Researcher: The target is a bacterial protein containing a BPL/LPL catalytic domain. The site spans a helix, a strand and their adjoining loops, and the binder is a nanobody, numbered sequentially rather than by an antibody scheme.

Target sequence: MPWLFRDTGCRTGSYNMEYDESLAKTLLVSDHAFVVRVYGWHPPAISLGWHQDVSEIDIDAAATAGIDVVRRPTGGRAILHSDEVTYSVVMVASQKGVLSVYQSISEALTRGLRALGAPVVLEKSQPHFPSLYRSPSSVACFASAARYEIQISGRKLVGSAQRRYARPDGQEVVLQHGSILLGNDHLRIVDFMKHLDGDQRVRMREELREKTIDLSSALGRVVKSEEVILALRKGFEEAWGIVFSANGGQEAGETAAGRGAGIV

Starting nanobody: EVQLVESGGGLVQPGRSLTLSCAASGFTFSNYLMGWYRQAPGKQRELVAAIVDKYTKYADSVKGRFTISRDNAKNSIYLQMNSLRPEDTALYYCAAIDIIGSGKKYWGQGTQVTVSS

Structure prediction before any mutation:
């Protein structure tokens, strides 16, 4: 199965989420290539998890700040996408469980980030059973316990979420996407959460600061998205033993997703 | 409640054409993959064609002869069957597959297609 590596640049929140979902839907009915995509967000965007209540977000504050609000096809909690490199992987599951695919992607990301000089550790401890999850479905990006979490000095660098789609033949399409933090602008999300008083907002910001880290802070320099993208491409190639097909695998004005007709 | 109602089956001669229809209700198409399956006597039910959004898939035995389509305004899917062969004789089922949830399949009651001279 051929693999494509796509850098789609910075796009709106709607574009990015529709692109990932369209790639997954294409694989439900076809034998198209598997895709690793990297992208950014312009304007910055808050993405809500699939089951998350939109009333948790202060839509008016986000609009005033020029921040998109979108829903993603994966579960978890809201994230402010700004100073980051976002990745996505769309593939057919080869009979591996959720943790197997998550582990494979995390190992590839770790390989790339280490080659960049980041002192990342892939946390391999036993998964915790989150008995506290009542209505939302999946492991959240930055606040939930997860096996194969990518950390620097015990602080989360990469927040990921996975969705599976059932194929007619009994296999599954996997969509996994996540944020690799370049800076700490993600902390601003507390300013766009509804139903927090001032003390709760301060505590949430403190917790996020303590539990997360970005590449620029970890490396003591400004880390550019372009260097991360190159490192990730190499990390996937080396960890998976693959060679990506040439970039630009789509005709002008079309994407593999199809939703982007007239966009790109 | 998901409901699927097939129509358009019948007896036809080899080489002729037939169009099957499936009217669906009780769900939103965007969350479901729609398809046609068939079951010949003594055989297992097999996928004939599937559609999600604009993307389609066909069993190898029907490629180039059968075309699946959907009409979202009528909540319906169709199977245009050309160049029919005796081997196409089967009970044809409309199916809806919950691609976001557990992969649960919903079935119609089926419509018989018999290709015989």
């Amino acid at each position: 199965m051929p693999w494509l590596f796509r850098d789609t640049g910075c796009r709106t929140g709607s574009y990015n989420m529709e692109y990932d979902e369209s790639l997954a839907k294409t694989l439900l009915v076809s034998d198209h290539a598997f895709v690793v995509r990297v992208y950014g967000w312009h304007p910055p965007a808050i993405s809500l998890g699939w089951h998350q209540d939109v009333s948790e977000i202060d839509i008016d504050a986000a609009a005033t700040a020029g921040i998109d609000v979108v829903r993603r096809p994966t579960g978890g909690r809201a994230i402010l996408h700004s100073d980051e490199v976002t990745y996505s992987v769309v593939m057919v599951a080869s009979q591996k469980g959720v943790l197997s695919v998550y582990q494979s992607i995390s190992e590839a990301l770790t390989r790339g980030l280490r080659a960049l000089g980041a002192p990342v550790v892939l946390e391999k401890s036993q998964p915790h059973f989150p008995s506290l999850y009542r209505s939302p479905s999946s492991v959240a990006c930055f606040a939930s316990a997860a096996r194969y979490e990518i950390q620097i000095s015990g602080r989360k660098l990469v927040g990921s979420a996975q969705r599976r789609y059932a194929r007619p033949d009994g296999q599954e399409v996997v969509l996994q996407h996540g944020s690799i933090l370049l800076g700490n602008d993600h902390l601003r999300i507390v300013d766009f959460m509804k139903h927090l008083d001032g003390d709760q907002r301060v505590r949430m910001r403190e917790e996020l600061r303590e539990k997360t880290i970005d590449l620029s802070s970890a490396l003591g320099r400004v880390v550019k998205s372009e260097e991360v993208i190159l490192a990730l491409r190499k990390g996937f190639e080396e960890a998976w033993g693959i060679v990506f097909s040439a970039n630009g695998g789509q005709e002008a004005g079309e994407t593999a997703a199809g939703r982007g007709a007239g966009i790109v | 409640e998901v409901q699927l109602v097939e129509s358009g089956g019948g007896l036809v001669q080899p080489g002729r054409s037939l169009t099957l229809s499936c009217a669906a209700s009780g769900f939103t198409f965007s969350n479901y993959l729609m398809g046609w399956y068939r079951q010949a006597p003594g055989k297992q039910r097999e996928l004939v064609a599937a559609i999600v959004d604009k993307y389609t898939k066909y069993a190898d035995s029907v490629k180039g002869r059968f075309t699946i389509s959907r009409d979202n305004a009528k909540n319906s899917i169709y199977l245009q069957m050309n160049s029919l062969r005796p081997e196409d004789t089967a009970l044809y089922y409309c199916a809806a597959i919950d691609i976001i949830g557990s992969g649960k399949k919903y079935w119609g009651q089926g419509t018989q297609v018999t290709v015989s001279s």

How do the two meet?

Modeller: The nanobody's CDR2 loop lies against the target helix at Lys25, Thr26, Leu28 and Val29. CDR3 meets target Leu28, Tyr165, Ala166 and Pro168, and CDR1 also reaches that proline. All structures and binding effects here are computed, not measured.

Researcher: The first step is Val52Tyr+Lys57Trp in CDR2. Val52 rests on target Leu28, while Lys57 touches target Val29 and sits near the like-charged Arg167. What happens?

Modeller: The modelled interaction gets much weaker, so the starting design remains the current lead. No reliable pose emerges. Two large aromatic rings may crowd the helix, but neither swap can be blamed individually.

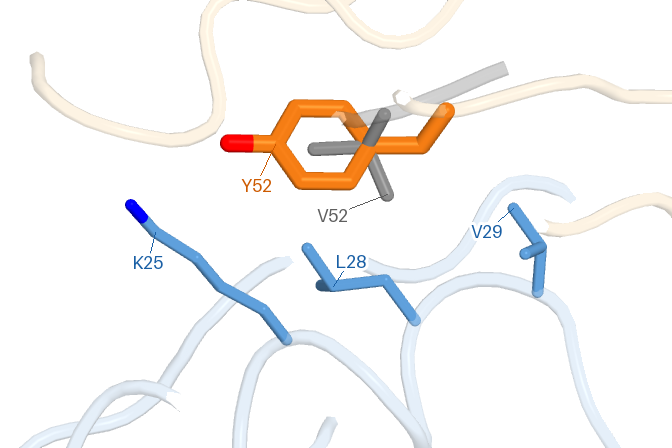
Val52Tyr beside target Lys25, Leu28 and Val29, with the old side chain gray, the new one orange and target residues blue. Each close-up shows one of several predicted models, with close polar atoms joined by dashes; the description keeps to bonds found in a majority of the models.

Researcher: What about Asp53Glu? This CDR2 aspartate lies against target Lys25 and forms a salt bridge with it.

Modeller: That is expected to hurt, and Asp53 stays. The variant cannot be placed with confidence. Since glutamate keeps the charge, its extra methylene may spoil the geometry of the bridge.

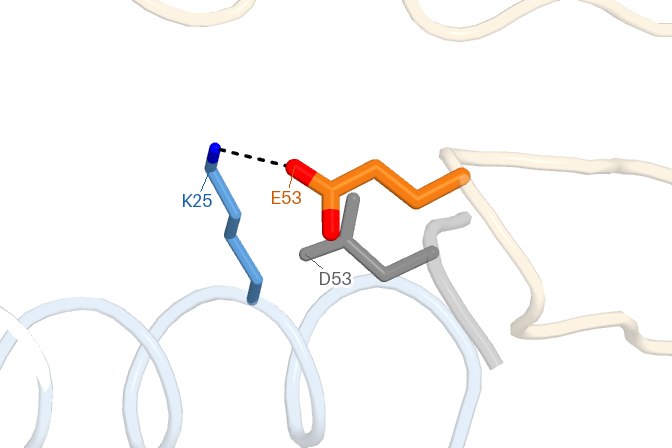
Asp53Glu beside target Lys25.

Researcher: Asp53Leu+Thr56Ser changes that same partner of target Lys25, along with a CDR2 threonine that grazes target Val29.

Modeller: The calculation strongly disfavors the pair, and it is dropped. The pose is uncertain, but leucine cannot form a salt bridge, which is a plausible cost. The serine may contribute too.

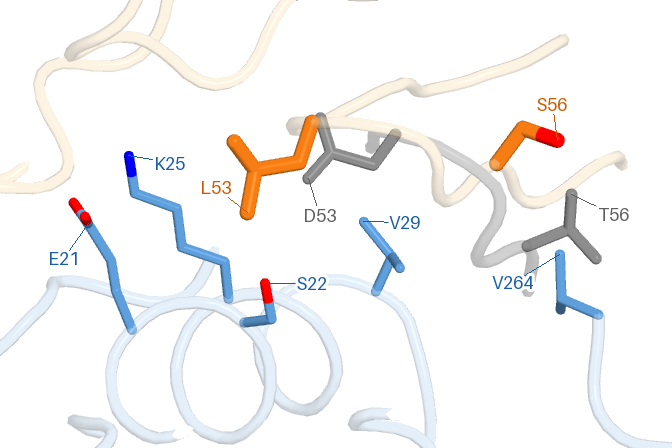
Asp53Leu+Thr56Ser with target Glu21, Ser22, Lys25, Val29 and Val264.

Researcher: In CDR3, Ile100 only brushes target Trp50, Arg163, Arg164 and Tyr165. How does Ile100Asp fare?

Modeller: It is predicted to stabilize the complex and joins the current lead. Asp100 forms a salt bridge with target Arg163. The likely gain comes from replacing a poorly buried hydrophobic group with a charge that has a partner.

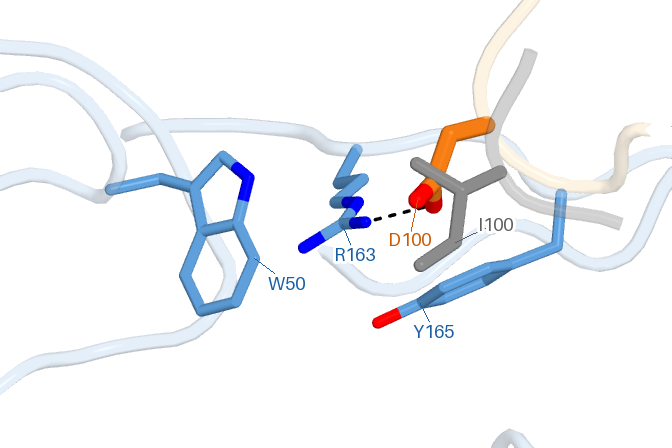
Ile100Asp with target Trp50, Arg163 and Tyr165.

Researcher: And Leu33Trp in CDR1, where the leucine leans on target Pro168?

Modeller: The modelled interaction gets stronger, and the swap is kept. Trp33 still meets target Pro168, but also lies against target Leu28 and hydrogen-bonds to its backbone. The indole probably suits this spot because it offers both a broad nonpolar face and a hydrogen-bond donor.

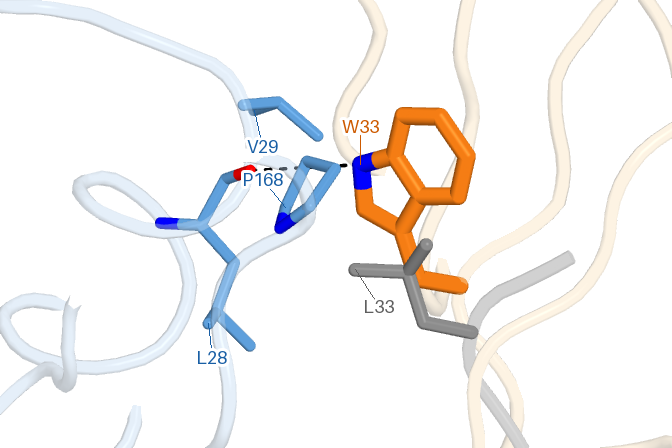
Leu33Trp with target Leu28, Val29 and Pro168.

Researcher: Asp100Gly replaces the CDR3 residue now paired with target Arg163. What follows?

Modeller: It is predicted to be harmful, so Asp100 remains. Glycine makes no lasting contact with the target. This supports the salt bridge as the reason for the earlier gain, though extra loop flexibility could also matter.

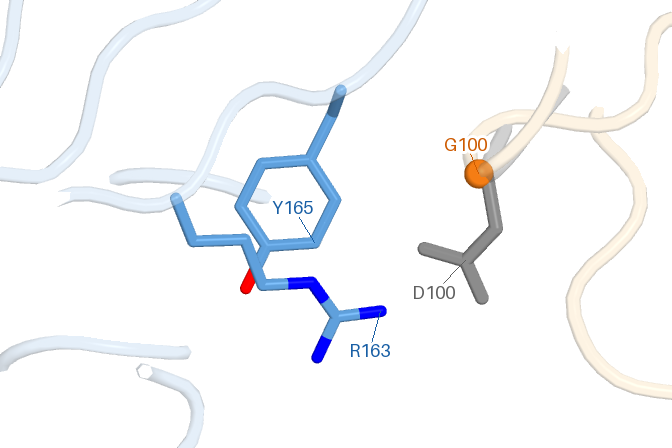
Asp100Gly with target Arg163 and Tyr165.

Researcher: Take Ile99Pro+Ser102Arg in CDR3. Ile99 nestles against target Leu28 and Tyr165, and its backbone hydrogen-bonds to that of target Ala166. Ser102 skims target Gln95.

Modeller: Together they are predicted to destabilize the complex greatly, and neither is kept. Pro99 retains the same partners and backbone bond, and Arg102 still only skims target Gln95, so the contacts don't explain the loss. Proline might strain the loop, but its effect is not isolated.

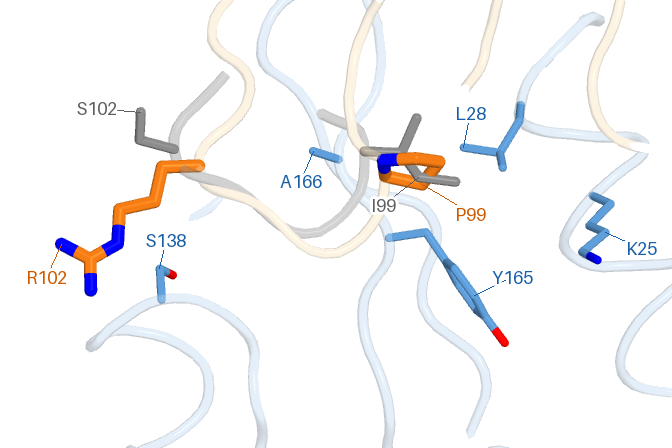
Ile99Pro+Ser102Arg with target Lys25, Leu28, Ser138, Tyr165 and Ala166.

Researcher: What of Ile97Val+Lys105Tyr? Both CDR3 residues sit against target Pro168, and Lys105 also hydrogen-bonds to its backbone.

Modeller: This step is disfavored by the calculation, leaving the current lead unchanged. Tyr105 preserves both interactions, but Val97 hardly reaches the proline, and the nanobody shifts on the target. The shorter side chain may loosen the fit, or the aromatic ring may displace it.

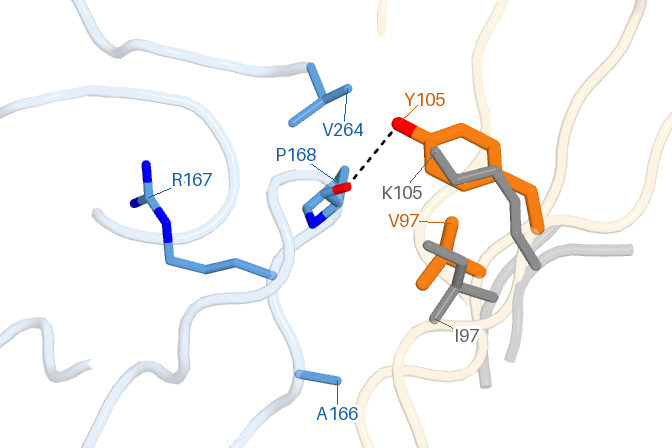
Ile97Val+Lys105Tyr with target Ala166, Arg167, Pro168 and Val264.

Researcher: Thr56Tyr alters the CDR2 threonine that lightly touches target Val29. What is the prediction?

Modeller: It is expected to help and is carried forward. Tyr56 lies against target Gly262, Ile263 and Val264, with a hydrogen bond to the glycine's backbone. Its longer reach probably supplies the gain. Those residues form the target's C-terminal tip, which may be mobile, so that explanation is tentative.

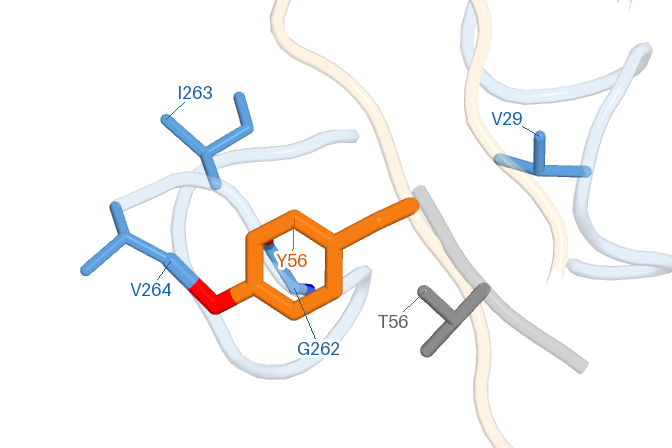
Thr56Tyr with target Val29, Gly262, Ile263 and Val264.

Researcher: Consider Ile99Thr+Lys105Ile. Ile99 contacts target Leu28 and Tyr165 and bonds to the Ala166 backbone, while Lys105 holds target Pro168 through packing and a hydrogen bond.

Modeller: The modelled interaction gets weaker, and the pair is set aside. Thr99 keeps target Tyr165 and the backbone bond but loses target Leu28. Ile105 loses the hydrogen bond and most of the contact with target Pro168. Either loss could be responsible.

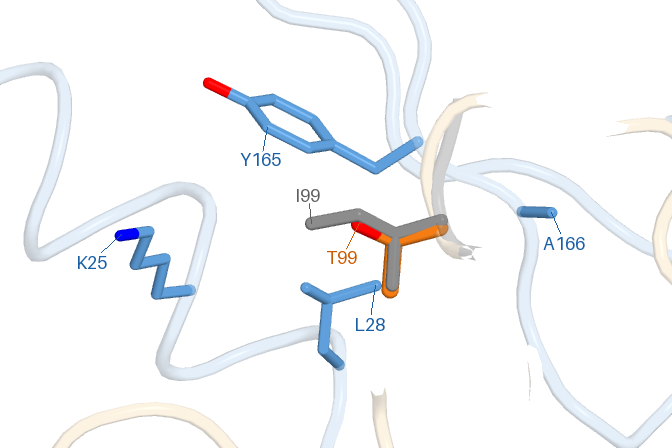
Ile99Thr with target Lys25, Leu28, Tyr165 and Ala166.

Researcher: And Tyr58Ser+Ile99Thr? Ile99 has those same partners, and Tyr58 in CDR2 has no persistent target contact.

Modeller: The calculation favors this pair, and both swaps enter the current lead. Ser58 makes no stable contact either, while Thr99 keeps target Leu28, Tyr165 and the Ala166 bond. Elsewhere, binder Ala50 gains target Val29, binder Val52 gains target Lys25 and Val29, and binder Asp53 loses its packing against Lys25 but retains the salt bridge.

CDR2 may be settling differently on the helix. Threonine appears in both a predicted loss and a predicted gain, so its companion swap seems to matter, and neither swap here earns sole credit.

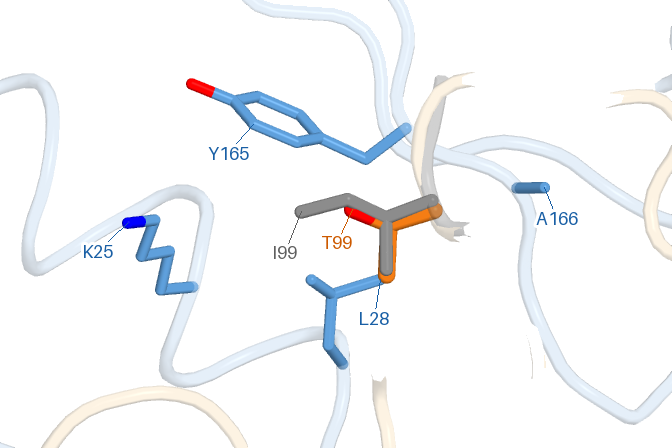
Ile99Thr among target Lys25, Leu28, Tyr165 and Ala166.

Researcher: How about Thr99Lys+Gly101Trp in CDR3? Thr99 engages target Leu28, Tyr165 and Ala166, and Gly101 just brushes that alanine.

Modeller: That is expected to hurt badly, and the current lead stands. There is no trustworthy pose to inspect. A charge beside hydrophobic residues could be costly, as could a bulky ring where the loop had glycine.

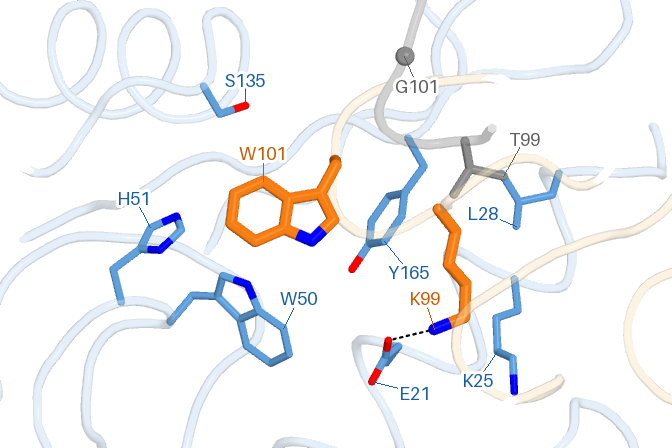
Thr99Lys+Gly101Trp with target Glu21, Lys25, Leu28, Trp50, His51, Ser135 and Tyr165.

Researcher: Thr99Trp changes only that threonine, with its contacts to target Leu28, Tyr165 and Ala166.

Modeller: It is predicted to be very harmful, so Thr99 stays. Trp99 retains those contacts, including the backbone bond, and adds target Lys25, against which binder Asp53 also packs again. The contacts alone don't account for the result, though fitting so large a ring may strain the interface.

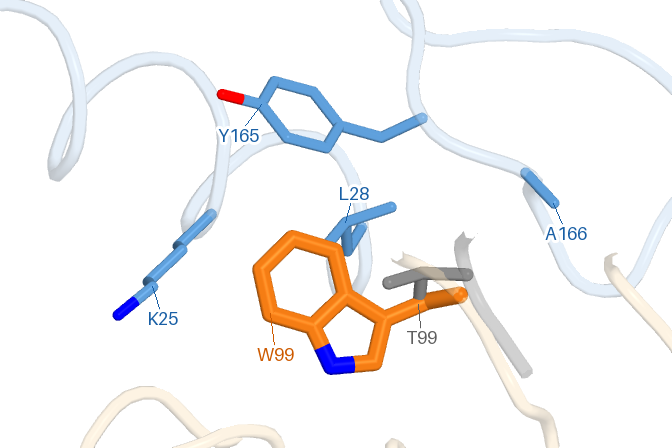
Thr99Trp with target Lys25, Leu28, Tyr165 and Ala166.

Researcher: In the current lead, Lys57 of CDR2 rests on target Ser30. What does Lys57Leu do?

Modeller: It is predicted to destabilize the complex and is not kept. Leu57 touches target Val29, Ser30 and Ala261. Binder Lys54 and Tyr55 gain target Ile263, and Lys54 forms a backbone hydrogen bond with target Val264. These additions leave the loss unexplained; perhaps a polar side chain suits this position better.

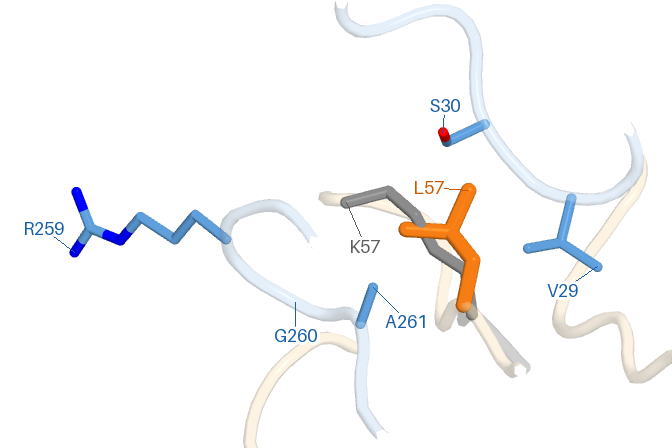
Lys57Leu with target Val29, Ser30, Arg259, Gly260 and Ala261.

Researcher: Which design comes out best overall?

Modeller: The one carrying Leu33Trp+Thr56Tyr+Tyr58Ser+Ile99Thr+Ile100Asp. Its modelled interaction is much stronger than the starting design's, and its interface is confidently predicted, although Tyr56's contacts with the target's tip no longer feature in it.

Final nanobody: EVQLVESGGGLVQPGRSLTLSCAASGFTFSNYWMGWYRQAPGKQRELVAAIVDKYYKSADSVKGRFTISRDNAKNSIYLQMNSLRPEDTALYYCAAIDTDGSGKKYWGQGTQVTVSS

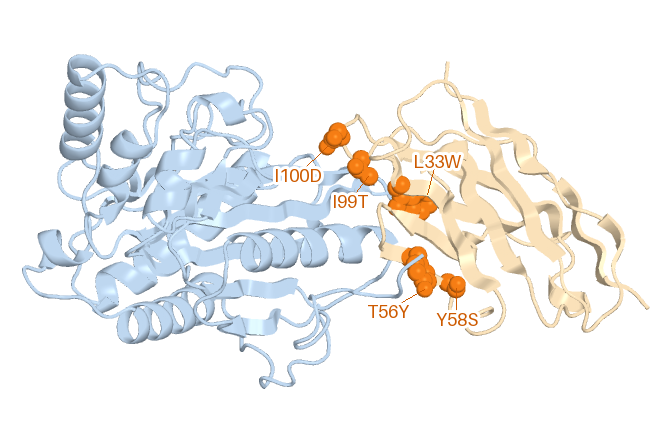
The whole final complex, with the target pale blue, the binder pale orange and side chains that differ from the start as orange spheres.

Researcher: So what does this target want from a binder?

Modeller: The predictions favor nonpolar packing on target Leu28, Val29, Tyr165 and Pro168, supported by salt bridges from binder Asp53 to target Lys25 and binder Asp100 to target Arg163.

On the binder, they favor tryptophan at 33, compact Ala50 and Val52 against the helix alongside Tyr55, and Ile97 and Lys105 against the target's proline. Position 99 suits a modest, beta-branched side chain, threonine or isoleucine, with its backbone bonded to target Ala166. Tyrosine is favored at 56 and lysine over leucine at 57, while serine at 58 is supported only together with Thr99.

They disfavor lengthening the acid at 53, removing the one at 100, or placing tryptophan at 99. Proline or lysine at 99 and aromatics at 52 and 57 are suspect, but appear only in paired swaps. Extra contacts alone do not ensure stronger predicted binding.